# Nanobody substitutions against a DUF7352 domain-containing protein

A tyrosine on a β-strand, offering a broad aromatic ring and backbone groups able to hydrogen-bond, marks this site on a DUF7352 domain-containing protein from Actinomycetes. The binder is a 126-residue nanobody. All structures and outcomes here are computed, and none is measured in an experiment.

Target sequence: MSEIYRYEVPVDDQWHRIELRGEVLHVATRSVNKVELWAVHHADRLALVWDFRVYGTGHPLPADVYHVGTALTGPYVRHLMRRAAS

Starting design: QVQLVESGGGLVQAGGSLRLSCAASGNTFSDNLAGWYRQTPGSQRELVATILGITDDYAGNTNYVDSVKGRFTISGDNAKNTVYLQMSSLKPEDTAVYYCNLEVPDEEDGRNYWYWGQGTQVTVSS

Computed backbone of the complex, before any changes:
Amino acid sequence: MSEIYRYEVPVDDQWHRIELRGEVLHVATRSVNKVELWAVHHADRLALVWDFRVYGTGHPLPADVYHVGTALTGPYVRHLMRRAAS
Amino acid sequence: QVQLVESGGGLVQAGGSLRLSCAASGNTFSDNLAGWYRQTPGSQRELVATILGITDDYAGNTNYVDSVKGRFTISGDNAKNTVYLQMSSLKPEDTAVYYCNLEVPDEEDGRNYWYWGQGTQVTVSS
């Protein structure tokens, strides 16, 4: 069985750990304080643990960080990045 | 060069009140996104409240984390370039370092500028 789950990542300049059991489908924002992501949840798959963090345009990125999606609330541009959880 | 300076922290008994202030220089809270965040040792920083769009004629659009709704109020004074956090009915779990934040998007260069204060300690004793 699979369903679509929603997750939130706050805009706070820090990494946030989320377990996923499927691919990310979309990234959006409905408020300036957080970024939302939707992913497929496959009940029969192992959880993969990711760290997610919101970056602004022009912010330096560390090594081994991968883009998930970009969302906008007016002039506030939110780049959601992920890394394998350590 | 932007600086944010927090003040107003201290030790208070549970049920008490404190008012935090954040004064900005080098940029303005007017029309920008400002907020208060907090952090305890061993935990990540968490959002407390934000305020967007303070002007001379507009008090700003506010948002709060659920755990502080009805107890904390974020507000601003555009003339003083200062954002406040009025904290009431304080609980021991509100004990943290409180940080002020200002986010300024620059439409000309396309960058987002995030500024953080150095923090002020709030300690709520039971």

Numbering runs sequentially along each chain, without an antibody scheme. The tyrosine is target Y76, two positions from the positively charged R78. Nearby lie target loops at V11–W15, V32–N33 and G56–H59. The starting design meets the site with its three CDR loops and several framework residues, and serves as the initial running best.

## 1. D31->I

The model suggests that D31->I leaves affinity for the target far lower than before. Binder D31, in CDR1, only grazes target Y76, yet with a branched hydrophobic residue in its place the complex cannot be modelled reliably. So marginal a contact does not explain the loss.

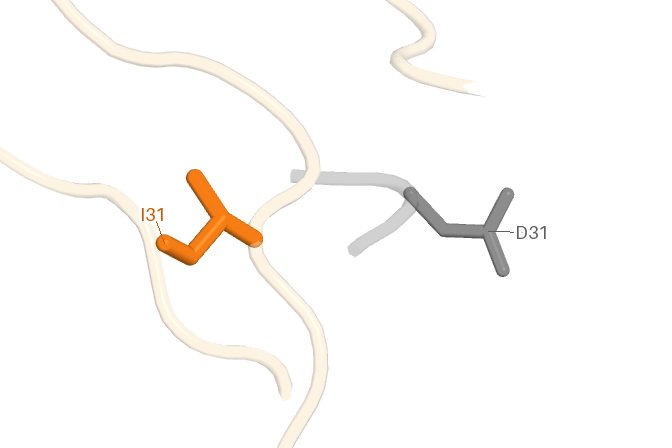
D31->I overlaid on the earlier pose, with the old side chain gray and the new one orange; target residues, blue in the close-ups, are too distant to appear here. Each close-up shows one of several predicted models, with close polar atoms joined by dashes; the description keeps to bonds found in a majority of the models.

## 2. L33->A

Predicted affinity following L33->A, with the running best as reference, decreases. This CDR1 leucine lies against target V32 and Y76 and hydrogen-bonds to Y76 through its backbone. The alanine variant has no dependable pose, possibly because a methyl group cannot cover those two hydrophobic side chains.

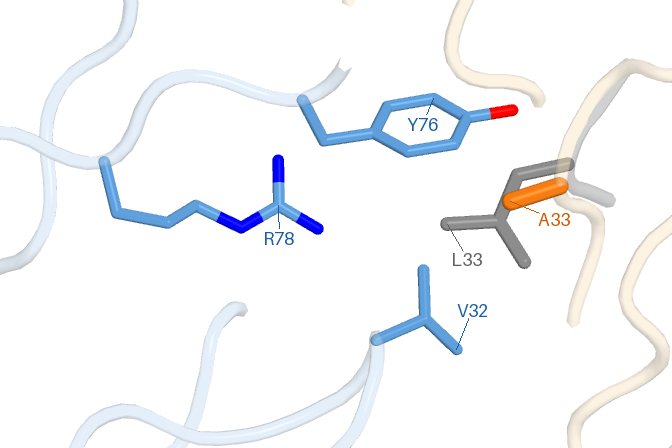
L33->A with target V32, Y76 and R78.

## 3. P105->I

When P105->I is introduced into the running best, predicted binding improves. The CDR3 proline rests against target P75 and Y76, whereas isoleucine keeps only Y76. The contacts do not account for the gain, although a larger side chain or a freer backbone may suit the ring better. This design becomes the running best.

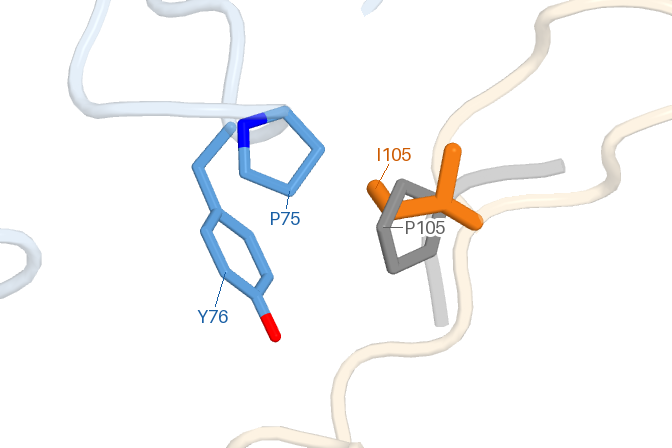
P105->I with target P75 and Y76.

## 4. I105->L

As a variant of the running best, I105->L is predicted to be an equally effective binder. Leucine keeps the contact with target Y76 and also reaches P75. This nonpolar patch seems to accept either isomer, and isoleucine stays.

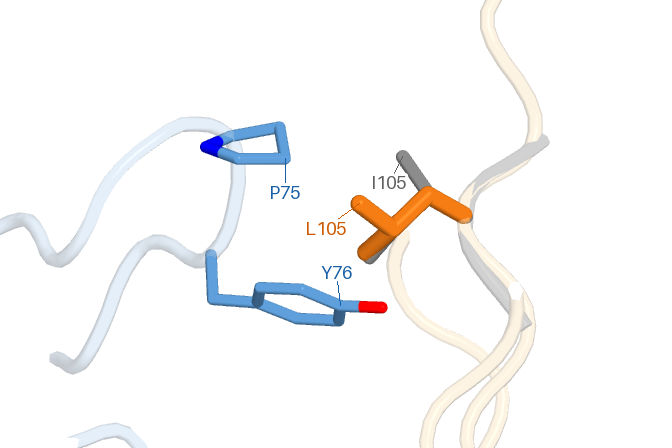
I105->L with target P75 and Y76.

## 5. N112->E

The model suggests that N112->E leaves affinity far higher than before. Both residues at this CDR3 position lie against target G56 and use their backbone to hydrogen-bond with T57 and H59. Glutamate gives up asparagine's side-chain bond to the T57 backbone, but bonds to the V77 backbone and forms a salt bridge with R78. Its extra length and negative charge probably make this possible.

Elsewhere, binder I105, R111 and W114 gain contacts with target P75, G58 and G56 respectively, while binder E103 leaves Y76. The design becomes the running best.

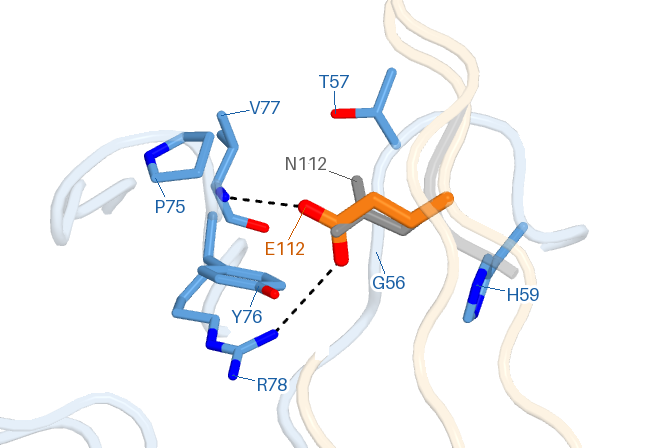
N112->E with target G56, T57, H59, V77 and R78.

## 6. E112->S

Computed affinity following E112->S decreases relative to the running best. Serine preserves the contacts with target G56, T57 and H59 but appears too short for V77 and R78, losing both the hydrogen bond and the salt bridge. Binder E103 returns to Y76 without making up the difference.

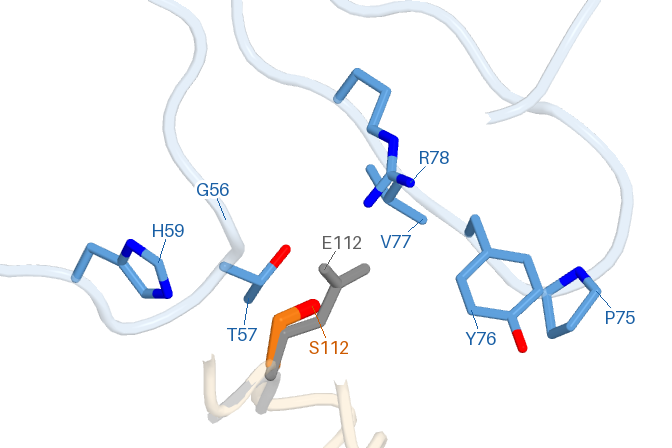
E112->S with target G56, T57, H59, V77 and R78.

## 7. E112->F

When E112->F is introduced, predicted binding declines sharply. Phenylalanine keeps the position's main-chain bonds and spreads over target G56, T57, Y76 and V77, but cannot bond to the V77 backbone or pair with R78. Binder E103 regains Y76, and W114 loses G56. Added nonpolar contact seems a poor replacement for polar partners here.

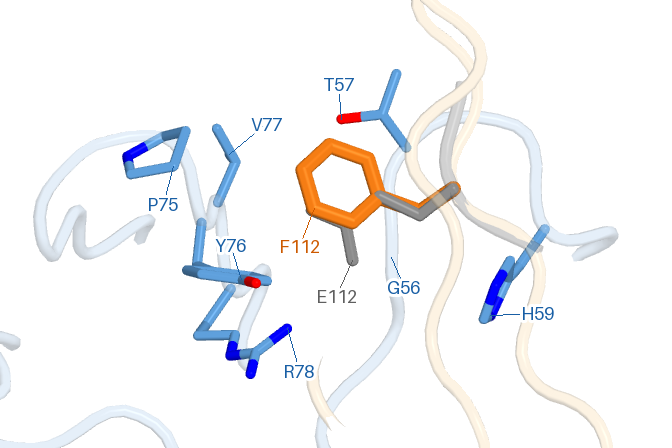
E112->F with target G56, T57, Y76, V77 and R78.

## 8. T50->Q

The T50->Q variant is expected to bind about as well as the running best. Binder T50, in CDR2, sits against target N33 and hydrogen-bonds to it, while glutamine only brushes V32 and N33. The threonine's bond therefore appears to contribute little. The substitution is not carried forward.

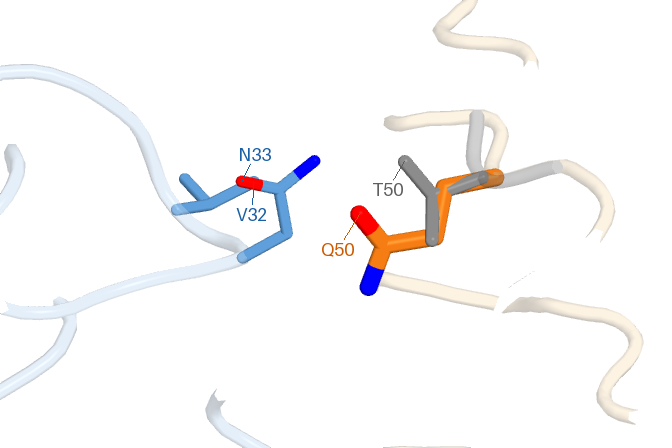
T50->Q with target V32 and N33.

## 9. D31->Y

The model suggests that D31->Y leaves affinity lower than before. Aspartate's faint contact with target Y76 disappears, and the tyrosine finds no consistent partner. The backbone hydrogen bond to Y76 passes from binder L33 to binder N32, so the cost may come from a shift in CDR1.

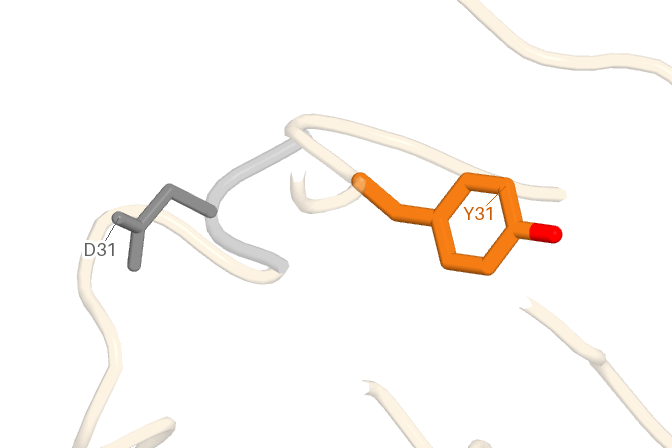
D31->Y with the old binder overlaid on the new pose and no target residue near enough to draw.

## 10. T50->Y

Predicted affinity following T50->Y is maintained. The ring lies against target V32 and N33, replacing threonine's hydrogen bond to N33 with broader contact. Together with the glutamine result, this suggests that the position has room to spare but little to gain. Threonine is retained.

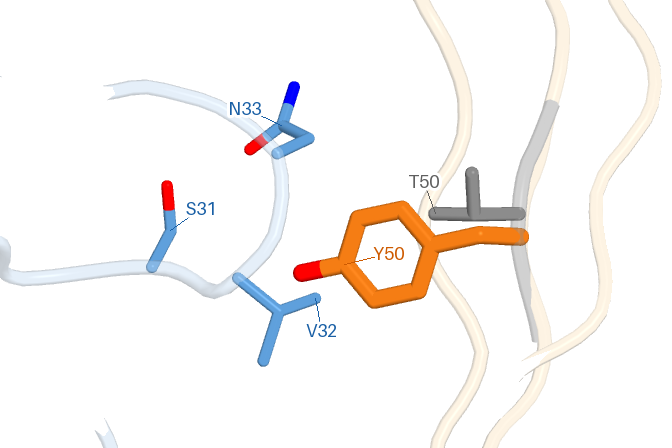
T50->Y with target S31, V32 and N33.

## 11. R111->N

When R111->N is introduced, modelled binding holds steady. The CDR3 arginine touches target G58 and hydrogen-bonds to its backbone, whereas asparagine rests against T57 and G58 without that bond. Neither the bond nor the positive charge seems essential, and the running best is unchanged.

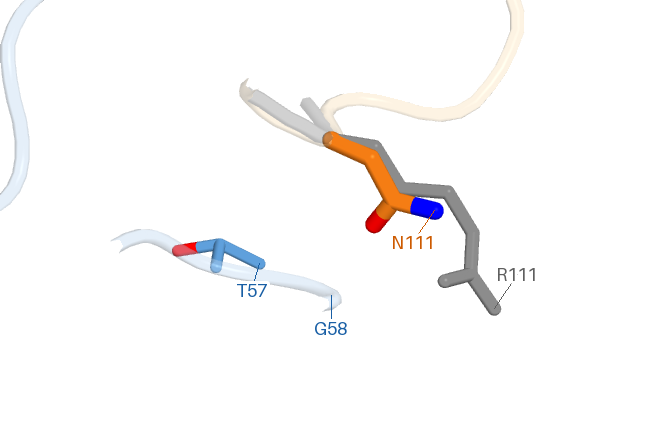
R111->N with target T57 and G58.

## 12. W114->E

As a variant of the running best, W114->E is predicted to be a much weaker binder. This CDR3 tryptophan nestles among target V11, D13, V54, Y55, G56 and H59, and with glutamate the model finds no convincing arrangement. Removing the large ring probably empties a partly hydrophobic surface, and the new negative charge may also repel D13.

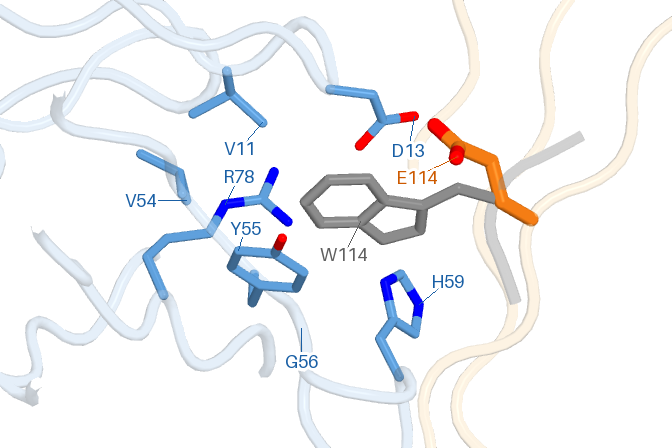
W114->E with target V11, D13, V54, Y55, G56 and H59.

## 13. D31->H

The model suggests that D31->H leaves affinity about where it was. Histidine, like aspartate, just skims target Y76. Its tolerance argues against a need for negative charge, although the contacts do not show why it fares better than isoleucine or tyrosine. Aspartate stays.

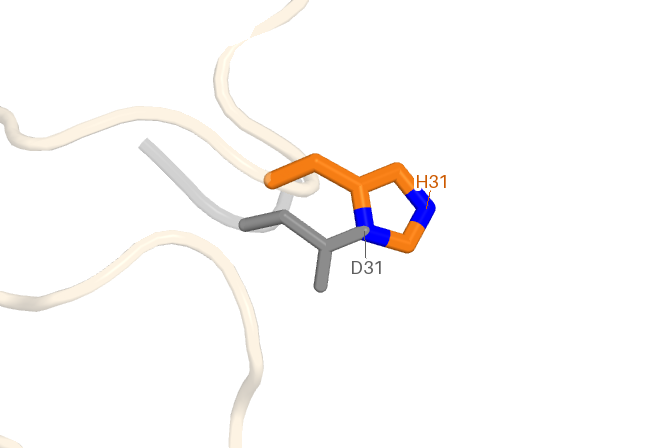
D31->H, with no target residue within drawing distance.

## 14. E103->Q

Predicted affinity following E103->Q increases over the running best. In CDR3, the glutamate's salt bridge with target R78 becomes a hydrogen bond, and glutamine also lies against Y76 and bonds to it through the backbone. Binder L52 slips away from Y76. With binder E112 already paired to R78, a second carboxylate may be redundant, and a neutral amide may sit more easily beside the ring. This design becomes the running best.

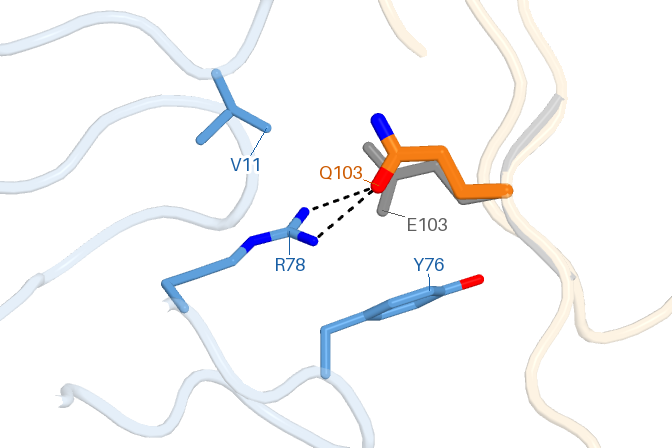
E103->Q with target V11, Y76 and R78.

## 15. Y58->F

When Y58->F is introduced, predicted binding holds steady. Neither aromatic residue at this CDR2 position of the binder makes lasting contact with the target, which probably explains why the hydroxyl is dispensable. The running best keeps tyrosine.

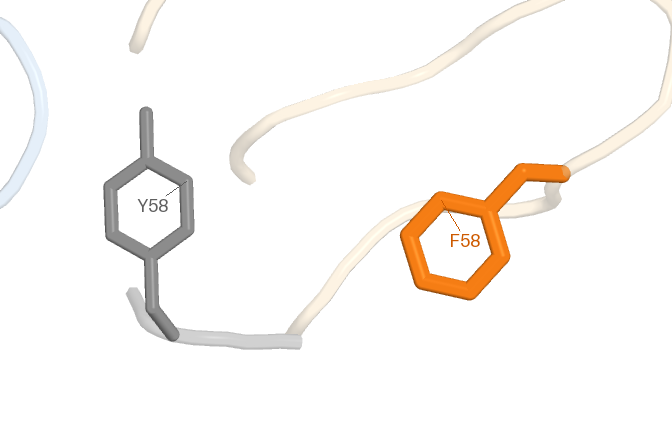
Y58->F with the old binder overlaid on the new pose and no target residue near enough to draw.

## 16. L52->F

The L52->F variant is computed to bind about as effectively as the running best. The CDR2 leucine only grazes target Y76, while phenylalanine settles against both P75 and Y76. The extra contact brings no evident benefit, perhaps because binder I105 already covers this patch, and the substitution is set aside.

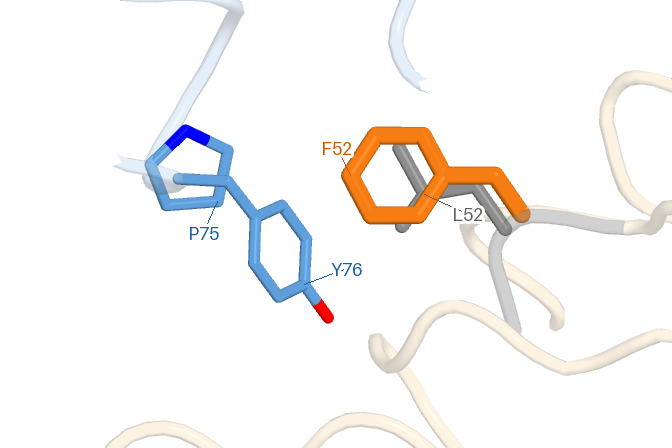
L52->F with target P75 and Y76.

## 17. E112->Q

The model suggests that E112->Q leaves affinity lower than before. Glutamine keeps the contacts with target G56, T57 and H59 and even the bond to the V77 backbone, but loses the salt bridge with R78. Binder Q103 also lets go of Y76, while L52 returns to it. Because the two side chains are nearly the same shape, the result points to the charge itself.

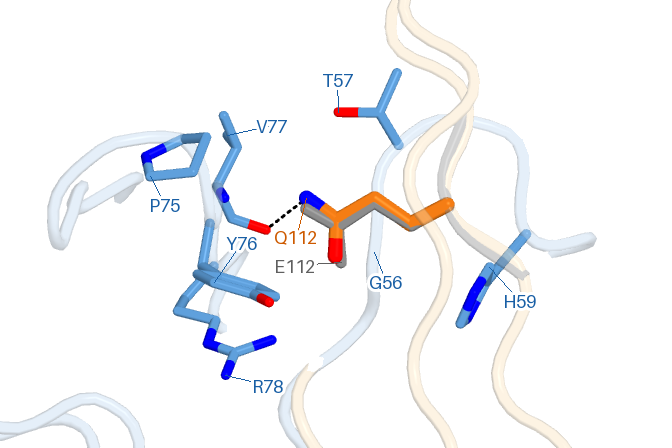
E112->Q with target G56, T57, H59, V77 and R78.

## 18. L33->G

Predicted affinity following L33->G decreases steeply. Glycine keeps the backbone hydrogen bond to target Y76 but loses leucine's side-chain contact with V32 and Y76, and a new contact between binder E112 and Y76 does not compensate. As with alanine, missing hydrophobic bulk is the likely cause, and glycine may also loosen CDR1.

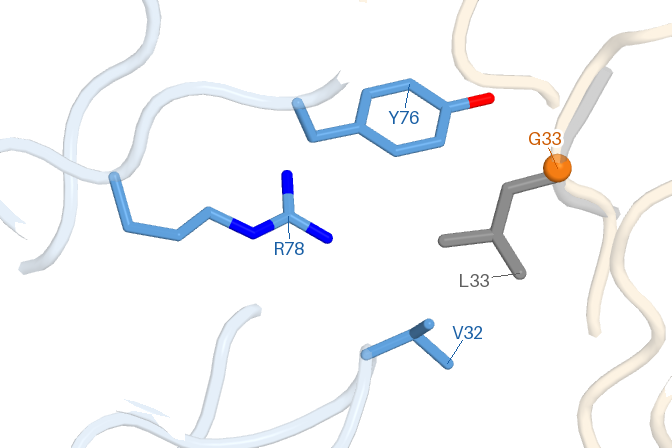
L33->G with target V32, Y76 and R78.

## 19. Q103->T

When Q103->T is introduced, predicted binding declines greatly. Threonine still touches target Y76 but loses glutamine's hydrogen bonds to Y76 and R78. Binder L52 gains contact with Y76 and E112 presses against R78, while W114 loses G56. The short, branched side chain probably cannot reach the arginine as glutamine and glutamate do.

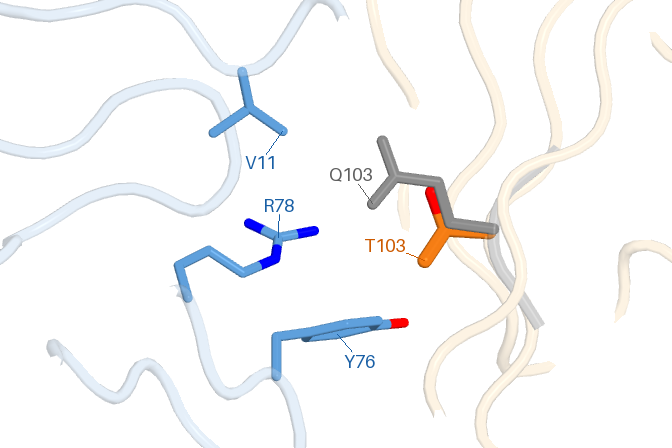
Q103->T with target V11, Y76 and R78.

## The best design

The best design overall is design 14, which carries E103->Q + P105->I + N112->E, all in CDR3. It is predicted to bind far more strongly than the starting design, and its interface is modelled with confidence.

Final sequence: QVQLVESGGGLVQAGGSLRLSCAASGNTFSDNLAGWYRQTPGSQRELVATILGITDDYAGNTNYVDSVKGRFTISGDNAKNTVYLQMSSLKPEDTAVYYCNLQVIDEEDGREYWYWGQGTQVTVSS

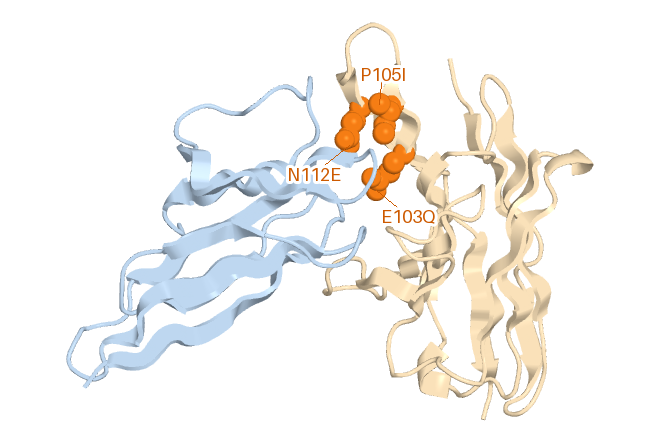
The whole final complex, with the target pale blue, the binder pale orange and the side chains that differ from the start as orange spheres.

## What the target wants from a binder

The predictions favor hydrophobic cover around target Y76, from a leucine at binder position 33 that also meets V32, and from isoleucine or leucine at 105. They favor keeping tryptophan at 114, against the surface around target V11, V54 and H59. At target R78 they prefer one charged and one neutral partner: glutamate at binder 112, which also bonds to the V77 backbone, and glutamine at 103, which also engages Y76.

Binder framework residues Y37, Q44, R45 and W116 hydrogen-bond to the target's V11–W15 loop, and L47 meets N33, but their importance is untested. Binder positions 50, 52, 58 and 111 tolerate the substitutions tried without a predicted gain.

The predictions disfavor shrinking binder L33, placing glutamate at 114, shortening Q103 to threonine and removing the charge at 112. They also disfavor isoleucine or tyrosine at 31, despite its peripheral position. Extra contact alone is a poor guide: aromatic rings at 50, 52 and 112 all touch more of the target, and none improves predicted binding.